# Minibinder substitutions against an archaeal DUF99 protein

The target is a DUF99 family protein from Archaea.

Target sequence: MTNVMTVKKEIRILGLDTCRKGVIIGAVVRGGLYLDGVLRLHGADSTNSRAVAKYVRTSRYYPELRVVMTHDKRQTLNGKRLEKAVGLPLIQVATGPTPGYRRYLTKNGTANIRTRLPVETVTRIVALTWTQGKMPEPLRVSHLIAMSKPVALNRRV

Starting binder sequence: MIEKMTYEELIDLLKVLMGEEAAKEIEKSIKKYGNRKEAKEKLRQVVRVVLAQVLGEDVVEEK

In silico complex, binder last:
């Protein structure tokens, strides 16, 4: 077990969302407070865990990141492979009860999580990052971006 | 073009691209910056990504 007992309020966490086919949206957030950046990987690489990991590792955010959080609704990623290739602890979040996931109680509700991190560490991270809405902030922001669609933008200016 | 837009112009564009409610939710995570220049830069990054989502293309970050 690694000694990761120091979880600072401003811990940098990357959230990855796969809800839209053919693309992964990432959001880098300090704890649950500040959006530091966004990432987008489109195309065939978006369903390849090692390609996704390489994209993250070559991003300008990687040196500061401490944790990667995923909401892989489309199940396009292999968690073990992603974690190994990216070289950071992974927190996989599911929207409902899922085999192999554990339930974590937070003030904002129940999170279904699969991770190699200790329960105490995960609980602190989720508590720090779930400050509003239905998901921890890195996942909330990445999901909002992933769900964006044209709003009649070509009809009236 | 995006790199020359003001913060308010970027917010207006974001509202067009993703809808007013969703844009306001993104803005909450951005406005917490005390430095307006940093907030504008982060908003610009979001707008580029959202444009790519709407158009179905990769956004090229040029000089």
């Amino acid at each position: 077990m690694t000694n990761v007992m120091t979880v600072k309020k401003e811990i940098r966490i990357l959230g990855l969302d796969t809800c839209r086919k053919g693309v992964i949206i990432g959001a880098v957030v300090r704890g649950g407070l500040y959006l530091d950046g966004v990432l987008r990987l489109h195309g065939a690489d978006s369903t390849n865990s090692r390609a996704v990991a390489k994209y993250v590792r070559t991003s300008r955010y990687y040196p500061e990141l401490r944790v990667v959080m995923t909401h892989d609704k489309r199940q396009t990623l292999n968690g073990k492979r992603l974690e190994k290739a990216v070289g950071l602890p992974l927190i996989q979040v599911a929207t409902g009860p899922t085999p192999g996931y554990r339930r974590y109680l937070t003030k904002n509700g129940t999170a279904n999580i699969r991770t190699r991190l200790p329960v105490e560490t995960v609980t602190r991270i989720v508590a720090l990052t779930w400050t509003q809405g239905k998901m921890p902030e890195p996942l909330r922001v990445s999901h909002l971006i992933a769900m964006s669609k044209p709003v009649a933008l070509n009809r009236r200016v | 073009m995006i790199e020359k837009m003001t913060y308010e112009e970027l917010i207006d564009l974001l509202k067009v691209l993703m809808g007013e409610e969703a844009a306001k939710e993104i803005e909450k995570s951005i406005k917490k910056y005390g430095n307006r220049k940093e907030a504008k830069e982060k908003l610009r990054q979001v707008v580029r990504v959202v444009l790519a989502q709407v158009l179905g293309e990769d956004v090229v970050e040029e000089k």

All structures and binding effects here are computed, so they are plausible estimates and not measurements.

## Binder helices 2 and 3

Variant 1 makes K32R and Q53I in the starting binder, and computed binding goes up. Q53 hydrogen-bonds to target R40 and the A146 backbone; isoleucine trades those bonds for packing against target R20, I25 and I145, a patch that plausibly suits a nonpolar side chain. R32 keeps the lysine's contacts with target L33 and Y34 and adds hydrogen bonds to T131 and the G32 backbone. Either substitution could be responsible, and both enter the incumbent, the best design so far.

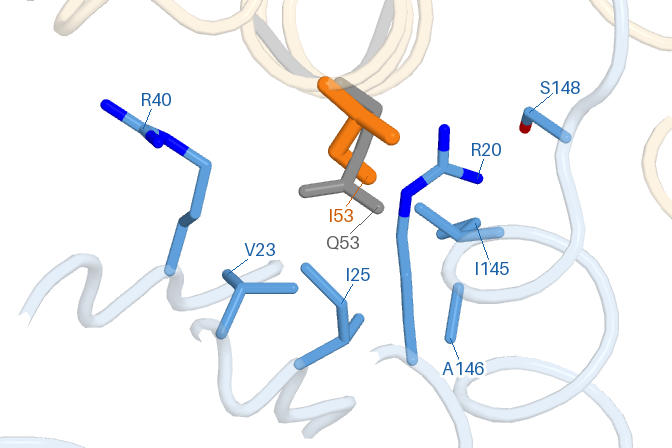
Q53I among target R20, I25, R40 and I145, with the old side chain gray, the new one orange and target residues blue. Dashes in these pictures mark polar contacts in a single prediction; the text goes by what most predictions agree on, which may be fewer bonds.

Variant 2 tries K28Y, Y33W and V54Y. Predicted binding is essentially unchanged. Y28 rests against target Q132 as the lysine does. W33 keeps the hydrogen bond to the target's L35 backbone, loses the one to D36 and spreads onto R30. Y54 touches target L153 as well as P150. The extra aromatic surface brings no evident net benefit, and the incumbent stays.

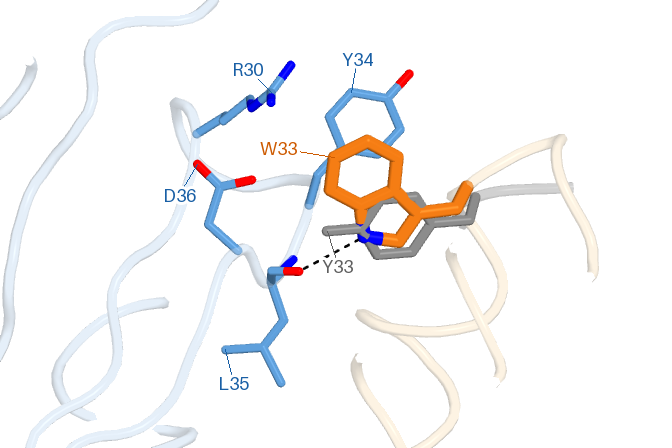
Y33W beside target R30, Y34, L35 and D36.

With S29D and Y33M, variant 3 comes out far behind in the prediction. In the incumbent, S29 hydrogen-bonds to target E137 and R140, and Y33 to target D36 and the L35 backbone. The variant cannot be placed reliably, so its contacts are unknown. Repulsion between the new aspartate and target E137 is one possible cause. Neither substitution is kept.

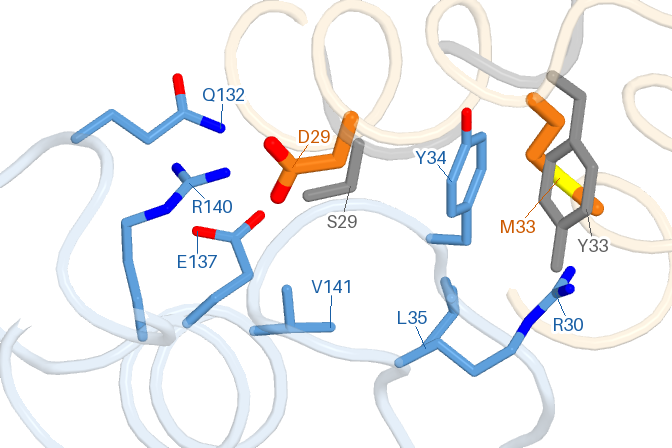
S29D and Y33M laid onto the incumbent's pose, near target Y34, L35, E137 and R140.

Variant 4 combines M18V with E57D, and predicted affinity is lower. M18 spans target L144 and S148, whereas the shorter valine reaches only S148. Binder V16 also loses its backbone hydrogen bond with target V151, and binder I26 lets go of target V141 and I145. D57 preserves the backbone hydrogen bond to target R40, so suspicion falls mainly on the valine. The pair is dropped.

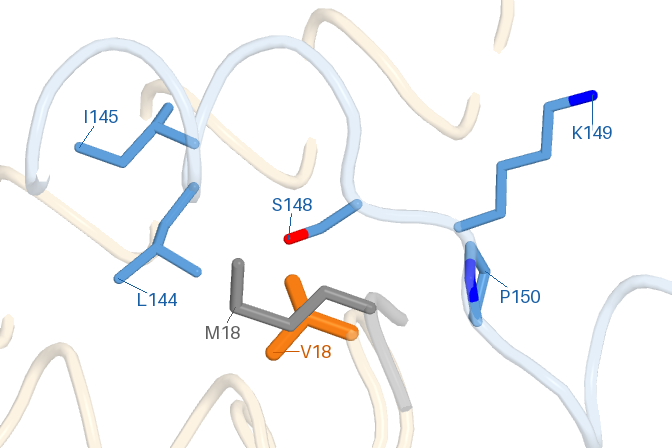
M18V near target L144, I145 and S148.

Variant 5 carries S29V, D58E and K63Q, a combination predicted to be helpful. Binder position 29 gives up its hydrogen bonds to target E137 and R140; the valine instead lies against target L35 and forms a backbone-to-backbone hydrogen bond with it. K63Q removes a positive charge near target R60, and neither Q63 nor E58 holds a lasting contact. Nonpolar packing and relief of repulsion may both contribute. All three substitutions join the incumbent.

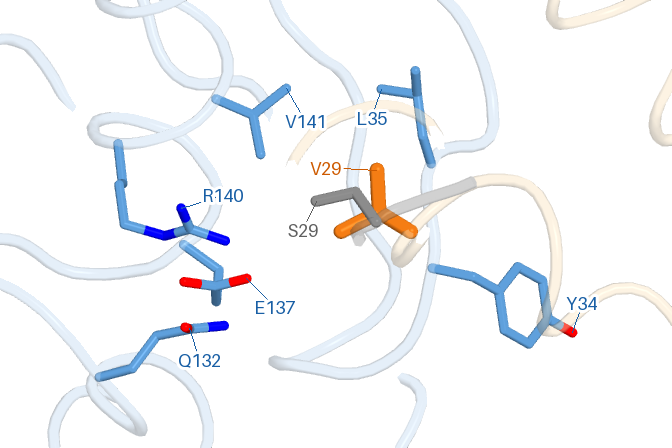
S29V with target Y34, L35, E137 and R140.

## Around target R20 and the R140–A146 helix

In variant 6, I26L and I53E greatly reduce predicted binding. L26 touches target L144 and I145 just as the isoleucine does. E53 forms salt bridges with target R20 and R40 but loses I145, and binder R32 ends up near the like-charged target R140. The salt bridges may not repay the cost of stripping water from a carboxylate beside target I25. The incumbent stands.

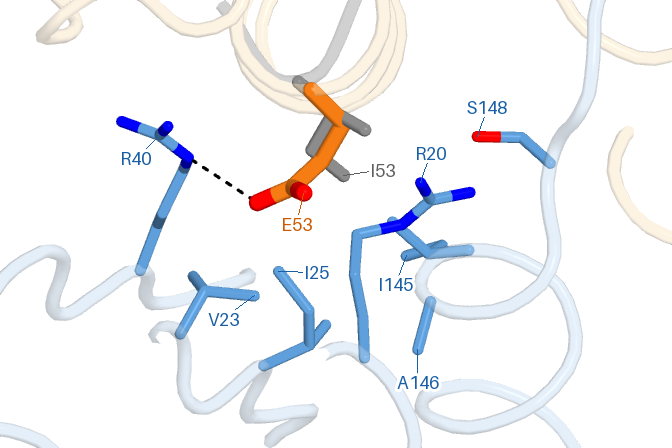
I53E among target R20, V23, I25, R40 and I145.

Variant 7 introduces E25K and E57K, and computed binding goes down sharply. The incumbent pairs binder E25 with target R140 and binder E57 with target R20. No dependable pose emerges for the variant, but lysines at these sites would presumably turn attraction to the arginines into repulsion. Both glutamates stay.

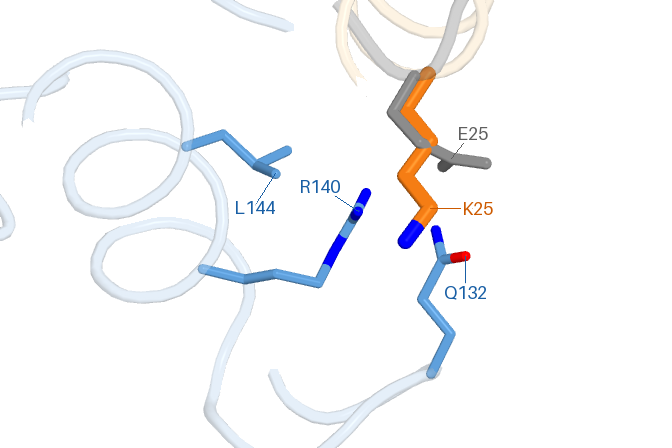
E25K laid onto the incumbent's pose, near target Q132, R140 and L144.

For variant 8, with M18Q, I53F and L55I, predicted affinity is much lower. Q18 adds hydrogen bonds to the target backbone at L144 and I145. F53 reaches target V23 and A146 but loses I145, as does binder I26, while position 55 has no stable contact in either form. The ring may fit this patch less well than isoleucine, and the new hydrogen bonds apparently do not compensate. Nothing is carried forward.

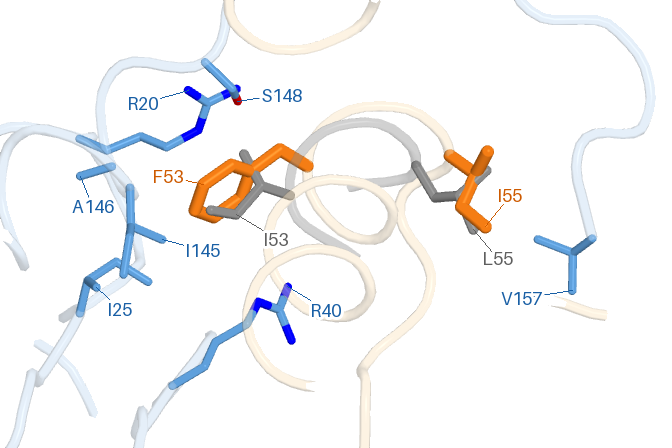
I53F and L55I with target R20, I25, I145 and A146.

Variant 9 brings L17F, M18E and I53V, which together are predicted to be very harmful. L17 only grazes the target, whereas F17 meets target V151 and makes a backbone hydrogen bond with K149. E18 still touches target S148. V53, one carbon smaller than isoleucine, keeps target R20 but misses I25 and I145, and binder I26 also loses target I145. The missing nonpolar contact may outweigh the gains, and the set is discarded.

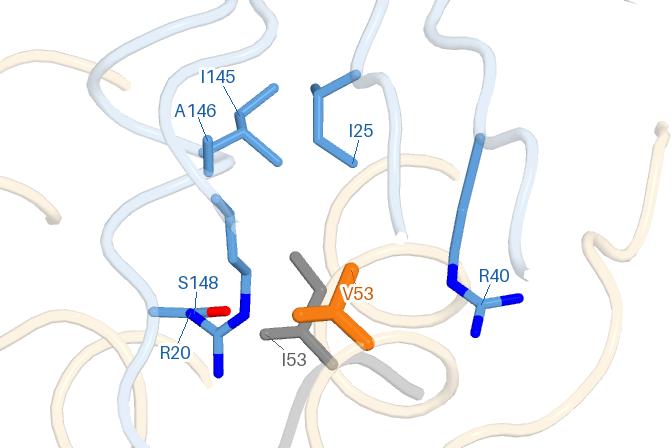
I53V near target R20, I25 and I145.

Variant 10 pairs E25D with E57L. Predicted binding is strongly reduced. D25 retains both the salt bridge to target R140 and the contact with L144. L57 cannot form the glutamate's salt bridge to target R20, although its backbone hydrogen-bonds to R40, and binder R32 loses its bond to the target's G32 backbone. The lost charge pair is the most visible explanation, but the shorter acid could also matter. The incumbent is retained.

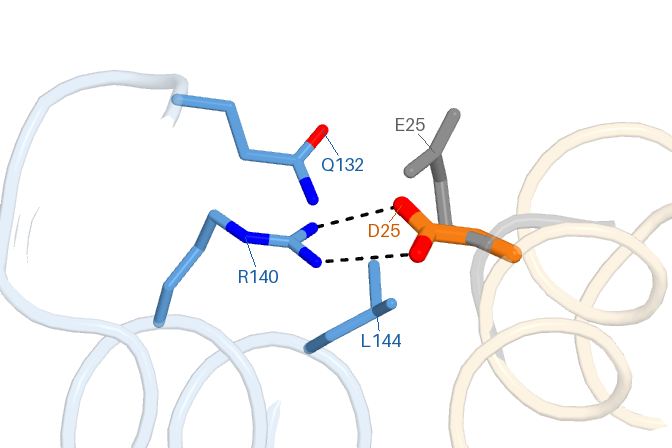
E25D beside target Q132, R140 and L144.

Variant 11, M18Y with E58W, falls far behind in the prediction. Y18 keeps target S148 and hydrogen-bonds to the I145 backbone, and W58 finds target L153 where the glutamate has no regular partner. Meanwhile, binder I26 and I53 both come away from target I145. Accommodating the bulky rings may disturb more valuable packing, and neither is adopted.

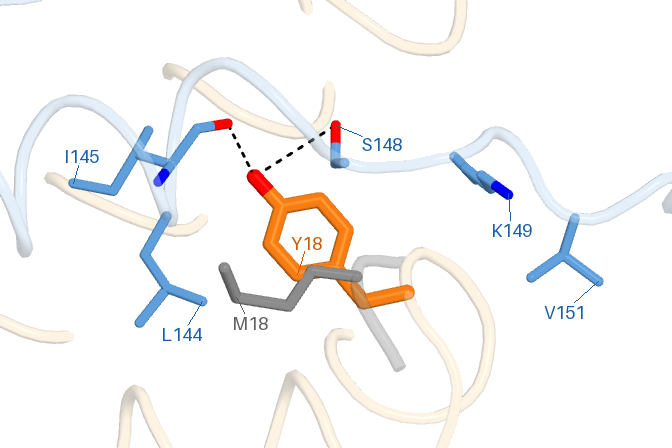
M18Y near target L144, I145 and S148.

## The target strand from L35 to R40

Variant 12 makes A22S, V49S and L55Y, and computed binding goes down steeply. V49 lies against target V38 and R40; serine hydrogen-bonds to R40 but gives up that packing. Binder position 22 still only brushes target L144, and Y55 finds no steady partner. Binder V50 gains target S148, while binder I26 loses target I145. A hydroxyl seems a poor replacement for the valine's nonpolar surface, and the incumbent remains.

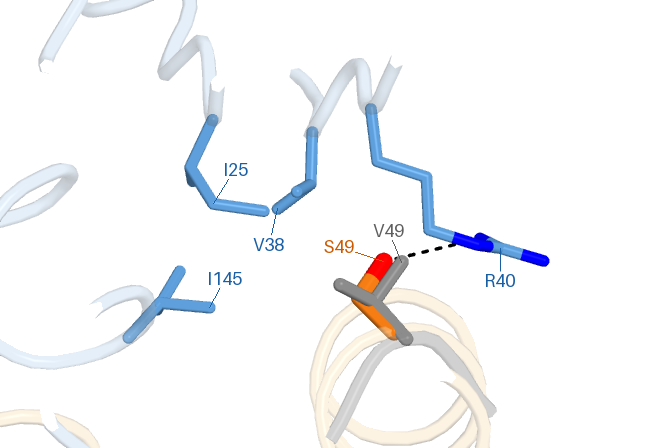
V49S with target I25, V38, R40 and I145.

Variant 13 consists of Y33M and K42M. Predicted binding is improved. K42 hydrogen-bonds to the target's D36 backbone but sits near the positive R60. Methionine removes that charge and lies along target L35, D36 and G37. M33 loses the tyrosine's hydrogen bonds and only skims target Y34 and L35, so K42M is the likelier source of the gain, though it is not tested alone. Since Y33M is tolerated here, S29D looks more suspect in variant 3. Both methionines enter the incumbent.

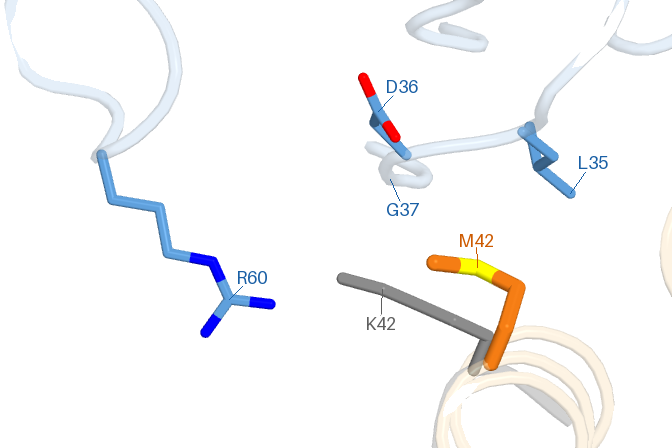
K42M beside target L35, D36, G37 and R60.

With G19D, V49W and I53M, variant 14 has much lower predicted affinity. Binder position 19 remains at the fringe of the interface. W49 leaves target V38 and extends over V23, I25 and I145, while M53 retains only target R20 and binder V46 loses target I145. The tryptophan appears to take over the surface that I53 covers, at its neighbours' expense. None of the three is kept.

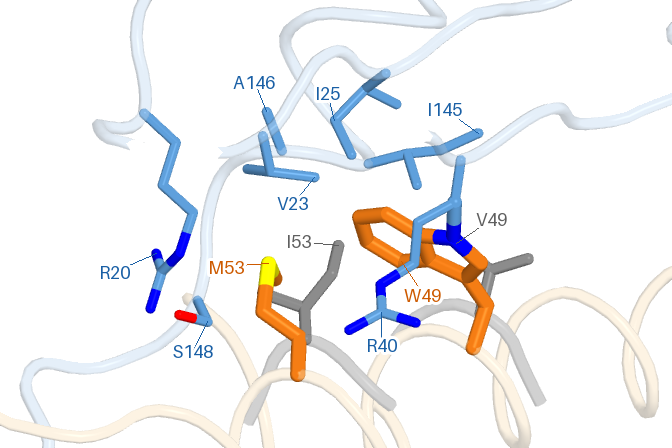
I53M and V49W among target R20, V23, I25, R40 and I145.

Variant 15 combines E25Q and V49W, and predicted binding is greatly reduced. Q25 holds target R140 through a hydrogen bond in place of a salt bridge. Here W49 keeps the valine's contacts with target V38 and R40 and adds a hydrogen bond to the V38 backbone. Its contacts show no clear penalty, so the lost charge is a plausible cause, although both variants containing W49 fare badly. The incumbent holds.

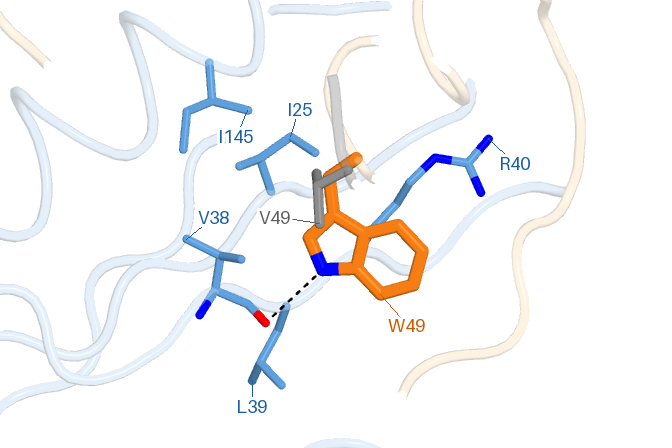
V49W near target I25, V38, L39 and R40.

In variant 16, E25T and V49A are predicted to be strongly harmful. T25 touches target L144 but offers R140 no salt bridge. A49 scarcely reaches target V38 and R40, and binder I26 loses target I145. Each smaller side chain gives up an interaction, and their shares of the loss cannot be separated. Both are set aside.

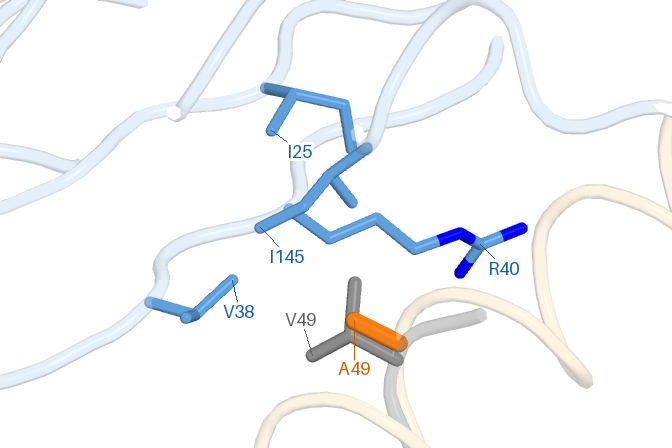
V49A with target I25, V38, R40 and I145.

Variant 17 carries M18I, M33I and I53P, and comes out behind in the prediction. I18 makes only glancing contact with target L144 and S148, where methionine packs, and binder position 33 remains marginal. P53 touches target R40 instead of R20, I25 and I145; lacking a backbone NH, proline may also unsettle binder helix 3. The incumbent is unchanged.

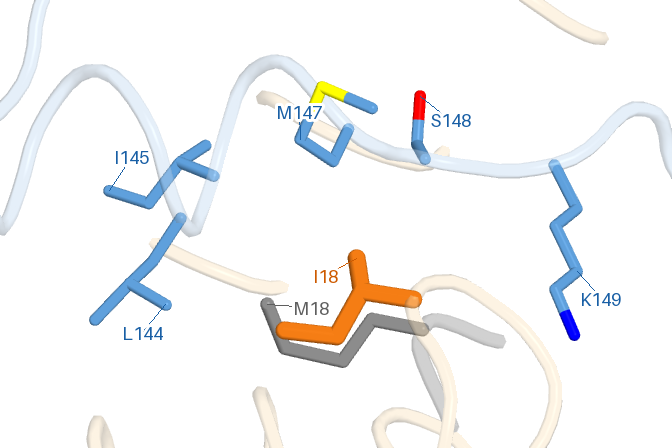
M18I near target L144, I145, M147 and S148.

## The whole interface

The best design is variant 13, which carries S29V, K32R, Y33M, K42M, Q53I, D58E and K63Q. Its predicted affinity is much higher than that of the starting binder, and its interface is modelled with confidence.

Final binder sequence: MIEKMTYEELIDLLKVLMGEEAAKEIEKVIKRMGNRKEAKEMLRQVVRVVLAIVLGEEVVEEQ

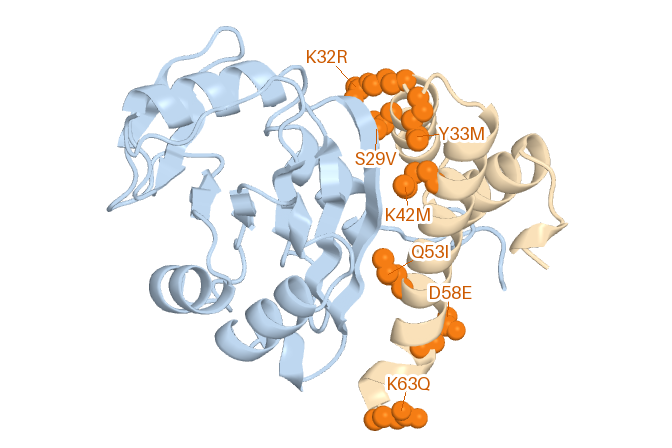
The final complex, with the target pale blue, the binder pale orange and side chains that differ from the start as orange spheres.

The predictions favor a nonpolar centre of medium-sized side chains. Binder I26, V46 and I53 gather around target I145, and many losing variants shed some of this contact. I53 also covers target R20 and I25, binder V49 covers target V38 and R40, and binder M18 spans target L144 and S148. Every variant replacing M18, V49 or I53 has lower predicted affinity, although each also carries other substitutions.

Around that centre, the predictions favor glutamates at binder positions 25 and 57, facing target R140 and R20. Along the target's L33–G37 strand, they favor arginine at binder position 32, which also pairs with target E137, and uncharged, nonpolar residues at 29 and 42. Binder V16 supplies a backbone hydrogen bond to target V151, and binder Q45 hydrogen-bonds to target Y61 and the V38 backbone, though neither position is varied.

On this computed evidence, a binder should avoid positive charge near target R60, neutralized or reversed charges at positions 25 and 57, and polar, undersized or bulky aromatic side chains at 18, 49 and 53. Designs that gain hydrogen bonds or salt bridges while losing packing around target I145 are consistently predicted to bind less well.